Target, a bacterial single-stranded DNA-binding protein: MNSVSLTGYLVANIESTEKGFVNFLLIAPRSASPGGTPRTDAIPCSCSGSEAAFAKAYLKKGSNIKVTGSIRVYGKEWCVNVNKISIGT

Starting design, an antibody Fv: VH: QVQLVQSGAEVKKPGSSVKVSCKASGGTSSDYAIGWVRQAPGQGLEWVGSVIPKYDLANYARKFQGRVTITADKSSNIAYMELTSLRFEDTAVYYCARNLGDTPSPSKSIRWLIFEVWGQGTTVTVSS VL: QSALTQPPSASGSPGQSVTISCTGTYNDNIDTNYVSWYQQHAGKVPKLMIFEVDERPSGVPDRFSGSKSGNTASLTVSGLQAEDEADYYCSSRRFMRLYLVFGGGTKLTVL

Computed backbone of the complex, before any changes:
Amino acid sequence: MNSVSLTGYLVANIESTEKGFVNFLLIAPRSASPGGTPRTDAIPCSCSGSEAAFAKAYLKKGSNIKVTGSIRVYGKEWCVNVNKISIGT
Amino acid sequence: QVQLVQSGAEVKKPGSSVKVSCKASGGTSSDYAIGWVRQAPGQGLEWVGSVIPKYDLANYARKFQGRVTITADKSSNIAYMELTSLRFEDTAVYYCARNLGDTPSPSKSIRWLIFEVWGQGTTVTVSS
Amino acid sequence: QSALTQPPSASGSPGQSVTISCTGTYNDNIDTNYVSWYQQHAGKVPKLMIFEVDERPSGVPDRFSGSKSGNTASLTVSGLQAEDEADYYCSSRRFMRLYLVFGGGTKLTVL
Repeated sequence: MNSVSLTGYLVANIESTEKGFVNFLLIAPRSASPGGTPRTDAIPCSCSGSEAAFAKAYLKKGSNIKVTGSIRVYGKEWCVNVNKISIGT
Repeated sequence: QVQLVQSGAEVKKPGSSVKVSCKASGGTSSDYAIGWVRQAPGQGLEWVGSVIPKYDLANYARKFQGRVTITADKSSNIAYMELTSLRFEDTAVYYCARNLGDTPSPSKSIRWLIFEVWGQGTTVTVSS
Repeated sequence: QSALTQPPSASGSPGQSVTISCTGTYNDNIDTNYVSWYQQHAGKVPKLMIFEVDERPSGVPDRFSGSKSGNTASLTVSGLQAEDEADYYCSSRRFMRLYLVFGGGTKLTVL
């Protein structure tokens, strides 16, 4: 199984490519370390098709969202290949 | 107008550690990045790492992983780079730099790694 | 060895144009839309000249221009002047990462 479910927020507007992909950086909070401050992860996300159209229409800096998808590796890097985006309240 | 002022020159022995400070003055943005770039004598620019204080995010060049820690104190506007297990090859000028601010035109990419403002540099010499 | 390759030197006479190349690779995930150029005079701190391939910060003369074709970005200095003699570095990020790479640098000589 290759499945990811994340919640977080955007710190920048989405990025579009010439091939119709939409890319964005999802900031996901982690539990605080013992004795330390809360930490976050910067999760690279990519989508295409109807989810890319949704992202272009509705996502902006500050959006709180949930994403579901899978890990995809390319070159020396990886991203979440997003299947579904849901806007939070 | 943002200005970056770094701590003074350091002479260190191999195997020790150095901690360089970078104080920002001016500017009002909380959504900024501080990068650290070094330059060995006669050599080019080399990115060491960056921190984004608002989000407690940091990352480092692969060659420095495990030896460098970059932090920021948001209340004092001071960023720090600590490099441990110093080697002769770590002899360099270490610059801090702050990212390009937003322009009137929308950007499609986050500008955390576009360095507009540079500190004066801190010379670190590793010598026995 | 850098993931961004620049020629080690370039030269031109006053009034001419000089172009400096910066070539990345897909295998290192270099974002060719994120290229910046920095000028560094001897003994001075670097100065941002171009960002996002072809954008100029306020105060940079328009005789400095940037472009790209494929995996190669270019800095063109037109109307070459003596004060343009400096080292020039390209930089870019790994795609969608908080990870920066500098090119090896090009020493520009004004003849």

The site spans target strands carrying Tyr9, Asn23, Leu25, Thr40, Ala42, Pro44 and Glu77, together with neighbouring loops. Binder residues are marked HC (heavy chain) or LC (light chain) and numbered sequentially along each chain; unmarked residues belong to the target.

At the start, CDR-H2 lies against Tyr9, Val11, Thr40 and Ala42, while CDR-H3 reaches Val11, Ala12 and Glu15. HC Asp31 forms a salt bridge with Lys61, and the light chain meets Glu15, the Asn23 region and the stretch from Tyr74 to Trp78.

Every structure here, and every gain, loss or tie, is a computed estimate rather than a measurement. Each trial modifies the best design so far, called the reference, and is compared with it.

## Trial 1: HC 57 and LC 95

HC Leu57Val with LC Phe95Leu is expected to reduce affinity sharply. In the reference, HC Leu57 in CDR-H2 rests on Ala42, and LC Phe95 in CDR-L3 lies against Asn23. The variant cannot be placed on the target reliably, so its contacts are unknown. Both side chains shrink and may no longer reach their partners, but the loss cannot be assigned to either alone. The starting design remains the reference.

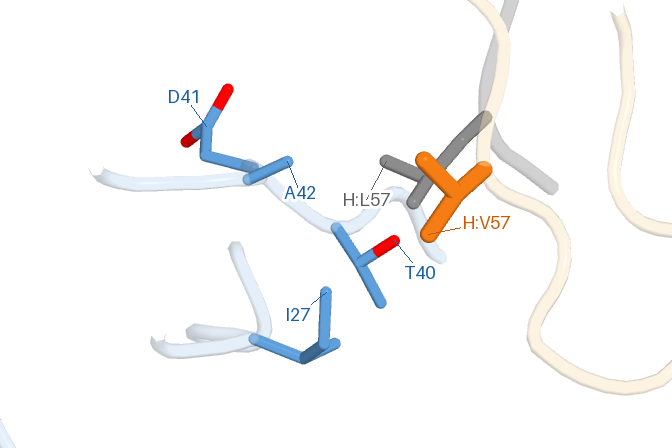
HC Leu57Val near Ile27, Thr40, Asp41 and Ala42, with the old side chain in gray, the new one in orange and target residues in blue. In every panel, a dashed line is a polar contact in that particular model; the description keeps to bonds found in a majority of the models.

## Trial 2: LC 97

LC Arg97Lys underperforms badly in silico and is dropped. This CDR-L3 arginine lies against Pro44 and Glu77, forms a salt bridge with Glu77 and hydrogen-bonds to the Trp78 backbone. With lysine, no dependable binding mode emerges. Since the charge is preserved, the position probably needs arginine's flat guanidinium group, which can donate hydrogen bonds in several directions while also packing.

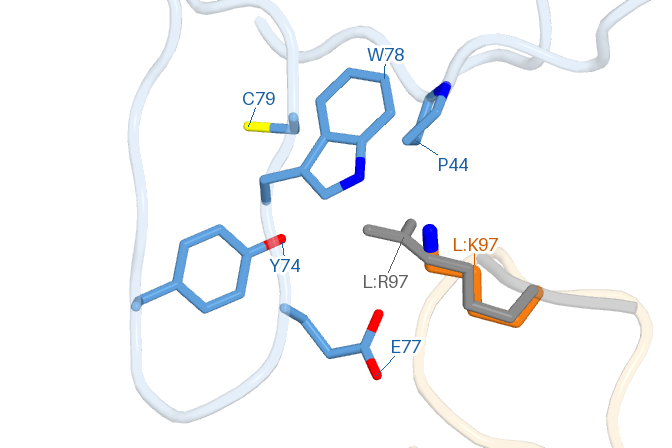
LC Arg97Lys with Pro44, Tyr74, Glu77, Trp78 and Cys79.

## Trial 3: HC 57 and LC 97

Combining HC Leu57Val and LC Arg97Ser gives what is expected to be a much weaker binder. Again the complex is too uncertain to read. Serine has neither the charge nor the reach to replace arginine at Glu77 and Trp78, which fits the lysine result, although the valine facing Ala42 may contribute. Neither substitution is kept.

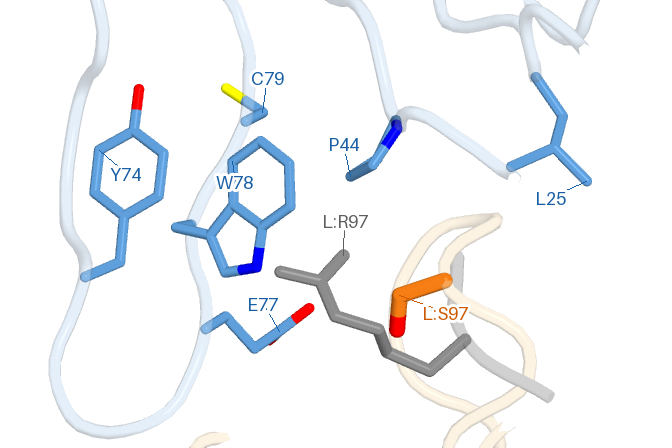
LC Arg97Ser with Leu25, Pro44, Tyr74, Glu77, Trp78 and Cys79.

## Trial 4: HC 56 and HC 58

The CDR-H2 pair HC Asp56Ile and HC Ala58Ile is expected to enhance affinity. HC Asp56 only brushes the segment from Thr37 to Thr40, and HC Ala58 has no consistent partner. Now HC Ile56 packs against Thr37 and Arg39 and makes a backbone-to-backbone hydrogen bond with Thr40, while HC Ile58 adds a hydrogen bond to Arg39 involving backbone. Elsewhere, LC Leu98 settles on Leu25, and LC Asp31 no longer sits close to the like-charged Glu15.

Isoleucine favors an extended backbone and offers nonpolar surface to the carbon portions of threonine and arginine, which may help these segments pair. The individual contributions are unresolved, and both substitutions enter the reference.

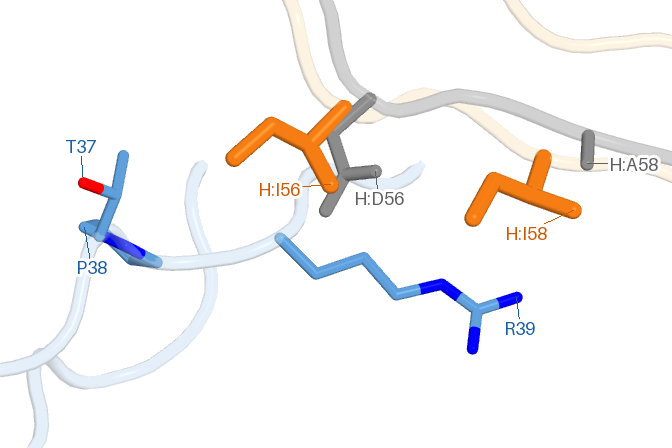
HC Asp56Ile and HC Ala58Ile with Thr37, Pro38 and Arg39.

## Trial 5: LC 95

LC Phe95Tyr is expected to leave affinity about the same. Packing on Asn23 gives way to hydrogen bonds with Glu18 and Asn23, and HC Ile58 gains packing on Arg39. The new bonds may only repay the cost of taking these polar groups out of water. Phenylalanine stays.

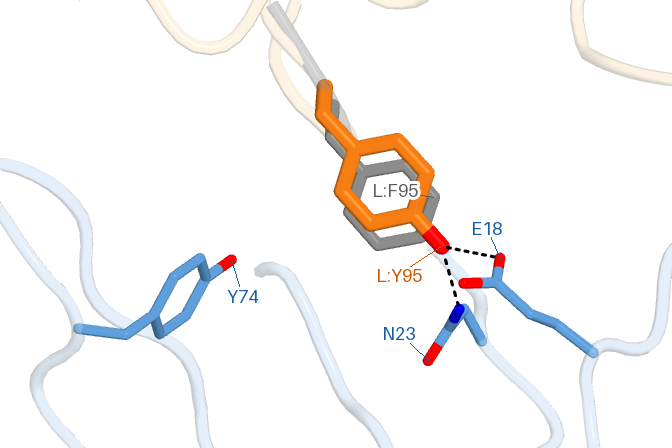
LC Phe95Tyr with Glu18, Asn23 and Tyr74.

## Trial 6: HC 55 and HC 109

With HC Tyr55Asn and HC Ser109Gln, the design is expected to be a far weaker binder. HC Tyr55 in CDR-H2 covers Tyr9 and Val11 and has a backbone hydrogen bond to Thr40, whereas asparagine holds no lasting contact. In CDR-H3, glutamine packs against Glu15, which serine only grazes.

The binder shifts on the target: HC Ile110 meets Glu15 and HC Trp112 meets Ala12, but HC Ile56 loses Thr37, Arg39 and Thr40. Removing the ring plausibly unseats CDR-H2, though glutamine may share responsibility. The pair is discarded.

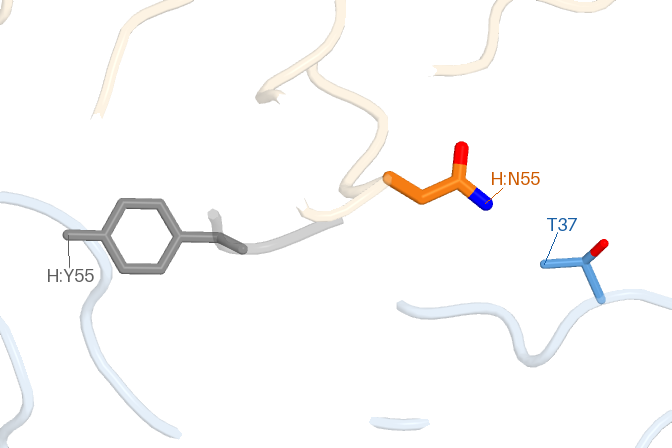
HC Tyr55Asn near Thr37, with the old binder laid onto the new pose.

## Trial 7: HC 108

HC Lys108Arg performs on a par with the reference in silico. The CDR-H3 lysine makes only glancing contact with Glu15, and arginine finds no regular partner. Exchanging one flexible, positive side chain for another seems to matter little at the interface's edge, and lysine is retained.

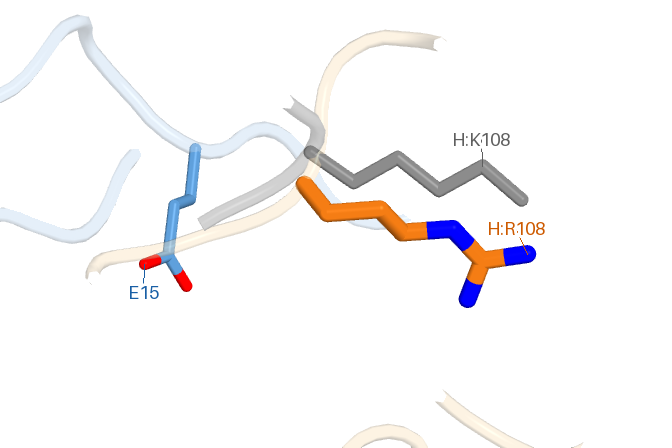
HC Lys108Arg with Glu15.

## Trial 8: HC 101 and HC 109

HC Gly101Glu together with HC Ser109Leu, both in CDR-H3, outperforms the reference in silico. HC 101 has no persistent target contact before or after. At HC 109, serine's faint contact with Glu15 is replaced by leucine packing on Ala12 and Leu25. The loop also gains backbone hydrogen bonds, from HC Pro106 to Lys61 and between the main chains of HC Ser107 and Asn13.

In CDR-H2, HC Leu57 trades Asp41 for Ile27, and HC Ile56 loses Arg39 and Thr40. Covering the nonpolar Ala12 and Leu25 patch may outweigh those losses, but an indirect effect of the glutamate cannot be excluded. Both substitutions carry forward.

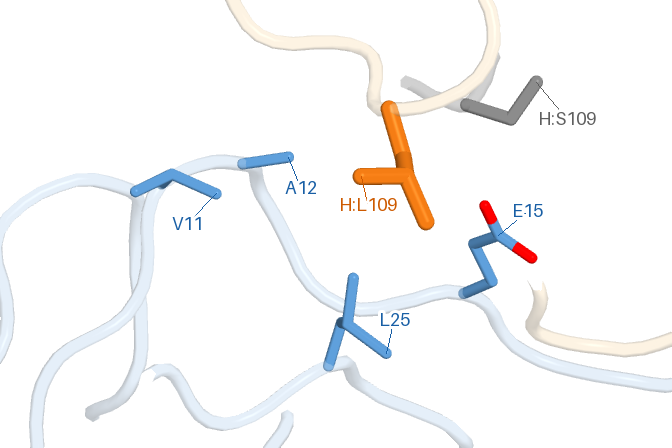
HC Ser109Leu with Val11, Ala12, Glu15 and Leu25.

## Trial 9: HC 100

HC Leu100Thr is expected to make a stronger binder and becomes part of the reference. Neither residue engages the target consistently from this position near the base of CDR-H3. Nevertheless, HC Ile56 recovers its packing on Arg39 and its backbone bond with Thr40, and HC Leu57 returns from Ile27 to Asp41. LC Asn29 loses a hydrogen bond to the Lys76 backbone, and the recurring proximity of LC Asp31 to Glu15 is relieved. Threonine may alter how the loops sit, but the contacts do not reveal how.

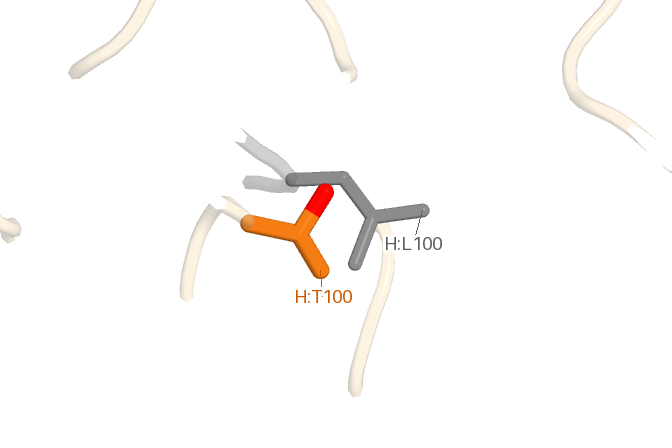
HC Leu100Thr, with no target residue close enough to be drawn.

## Trial 10: HC 109

A large reduction in affinity is expected from HC Leu109Phe. Phenylalanine keeps Leu25 but exchanges Ala12 for Glu15, while LC Asn29 regains its bond to the Lys76 backbone. The rigid ring probably fits poorly where leucine sits and ends up beside a carboxylate, an unfavorable neighbour for nonpolar surface. Leucine is kept.

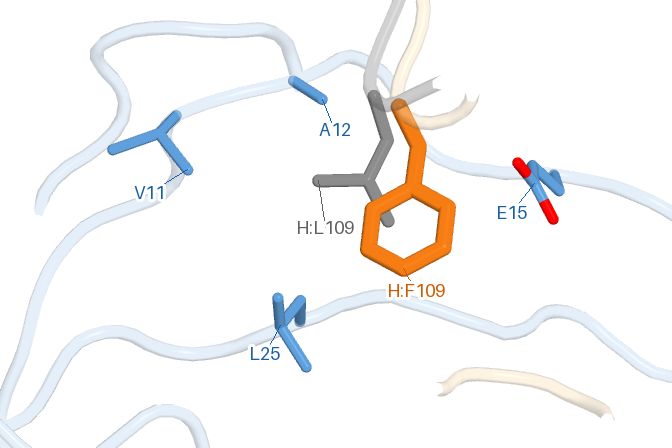
HC Leu109Phe with Val11, Ala12, Glu15 and Leu25.

## Trial 11: HC 55 and HC 109

HC Tyr55Phe plus HC Leu109Phe underperforms by a wide margin in silico and is set aside. HC Phe55 preserves the packing on Tyr9 and Val11 and the backbone bond to Thr40, so those contacts do not require the hydroxyl. HC Phe109 leaves both Ala12 and Leu25 for Glu15, and the bonds from HC Pro106 to Lys61 and HC Ser107 to Asn13 disappear. Because HC Leu109Phe is damaging alone, it could account for the result, leaving the effect of HC Tyr55Phe uncertain.

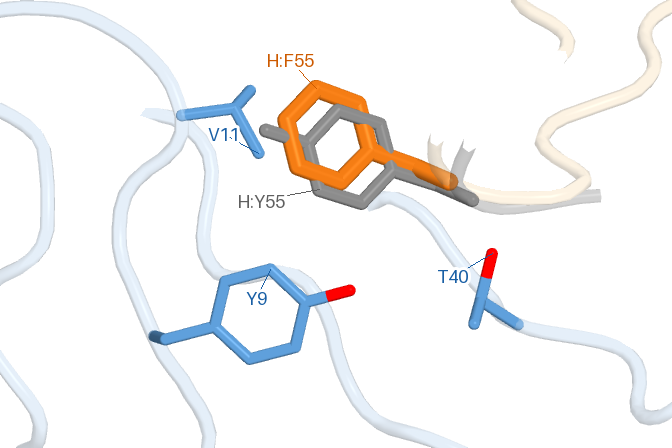
HC Tyr55Phe with Tyr9, Val11 and Thr40.

## Trial 12: LC 98

LC Leu98Tyr is expected to reduce affinity. The larger CDR-L3 side chain keeps Leu25 and also reaches Ala42, but HC Ile56 and HC Ile58 lose their packing on Arg39, and the HC Ile56 backbone bond with Thr40 breaks. Since HC Leu57 also uses Ala42, tyrosine may crowd CDR-H2, gaining a local contact at its neighbours' expense. The reference is unchanged.

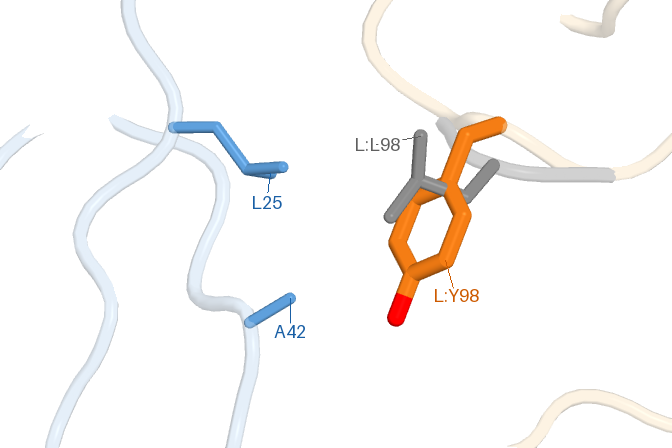
LC Leu98Tyr with Leu25 and Ala42.

## Trial 13: HC 109

The HC Leu109Pro variant is expected to be a much weaker binder and is not adopted. Proline lies against Glu15 instead of Ala12 and Leu25, and the loop's hydrogen bonds to Lys61 and Asn13 are lost. HC Ile110 picks up Ala12 and LC Arg94 forms a salt bridge with Glu77, without making up the deficit. Proline's short reach and constrained backbone probably both count against it.

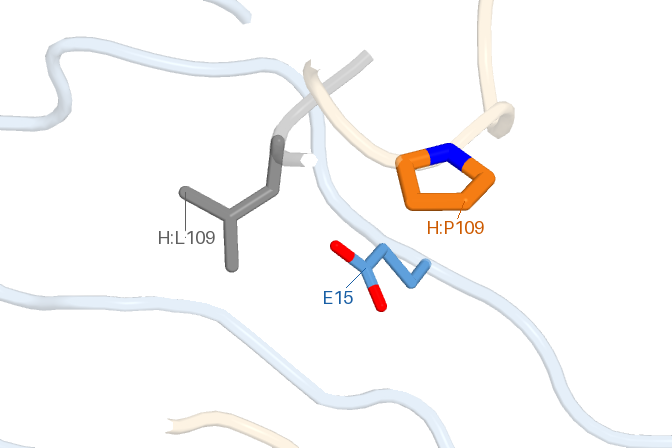
HC Leu109Pro near Glu15, with the old binder laid onto the new pose.

## Trial 14: HC 108

In silico, HC Lys108Trp greatly underperforms the reference. Tryptophan packs on Ala12, which lysine only skims. HC Ile56 also gains Pro38, and LC Asn29 bonds to the backbones of Lys76 and Glu77. However, HC Pro106 and HC Ser107 lose their hold on Lys61 and Asn13. Given that arginine was tolerated earlier, the bulky indole may displace a loop that accommodates flexible, polar residues. Lysine remains.

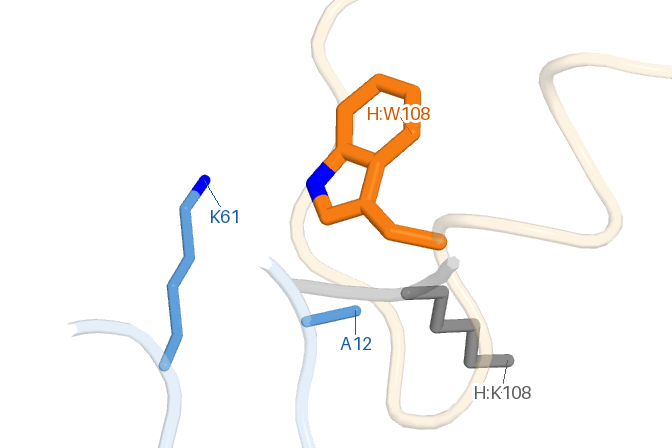
HC Lys108Trp with Ala12 and Lys61.

## Trial 15: HC 109

HC Leu109Thr is expected to reduce affinity substantially and is discarded. Threonine contacts Glu15 in place of Ala12 and Leu25. The CDR-H3 bonds to Lys61 and Asn13 vanish, while LC Arg94 gains a salt bridge with Glu77. Threonine is probably too short and polar to span the patch. Like phenylalanine and proline, it fails to touch Ala12 and Leu25 together, suggesting that leucine's particular shape matters.

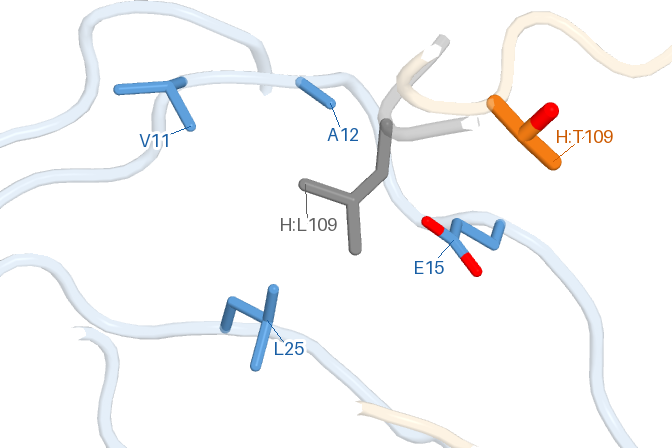
HC Leu109Thr with Val11, Ala12, Glu15 and Leu25.

## The resulting design

The best design overall comes from trial 9: VH: QVQLVQSGAEVKKPGSSVKVSCKASGGTSSDYAIGWVRQAPGQGLEWVGSVIPKYILINYARKFQGRVTITADKSSNIAYMELTSLRFEDTAVYYCARNTEDTPSPSKLIRWLIFEVWGQGTTVTVSS VL: QSALTQPPSASGSPGQSVTISCTGTYNDNIDTNYVSWYQQHAGKVPKLMIFEVDERPSGVPDRFSGSKSGNTASLTVSGLQAEDEADYYCSSRRFMRLYLVFGGGTKLTVL

It carries HC Asp56Ile, Ala58Ile, Leu100Thr, Gly101Glu and Ser109Leu, with the light chain unchanged. Its interface is predicted with confidence, and it is expected to be a far stronger binder than the starting design.

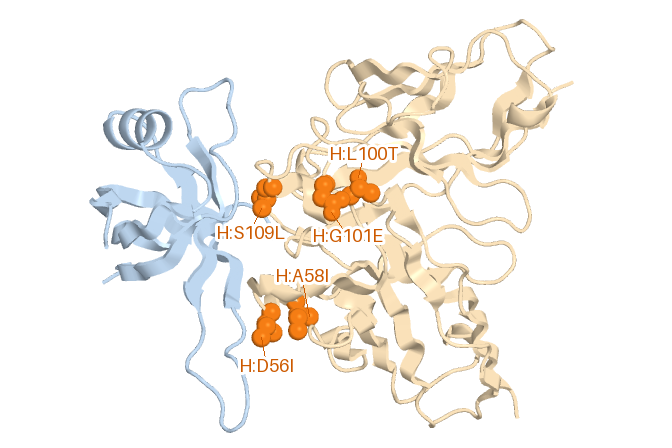
The whole final complex, with the target in pale blue, the binder in pale orange and side chains that differ from the start as orange spheres.

## What the target wants

The predictions favor a binder that combines closely fitted nonpolar side chains with backbone hydrogen bonds. In CDR-H2, that means an aromatic ring at HC 55 over Tyr9 and Val11, and the isoleucine pair at HC 56 and HC 58 along Thr37 to Thr40. HC Leu57 covers Asp41 and Ala42, though it was never changed alone. In CDR-H3, leucine is favored at HC 109 to bridge Ala12 and Leu25, with a flexible residue at HC 108 and the preceding backbone free to meet Asn13 and Lys61. Threonine is preferred to leucine at HC 100, apparently for indirect reasons.

On the light chain, the predictions favor arginine at LC 97 for Pro44, Glu77 and Trp78, and leucine at LC 98 against Leu25. LC 95 accepts phenylalanine or tyrosine. They disfavor replacing LC Arg97 even with lysine, putting proline or threonine at HC 109, and introducing aromatic bulk at HC 108, HC 109 or LC 98, where new contacts come at the cost of existing ones.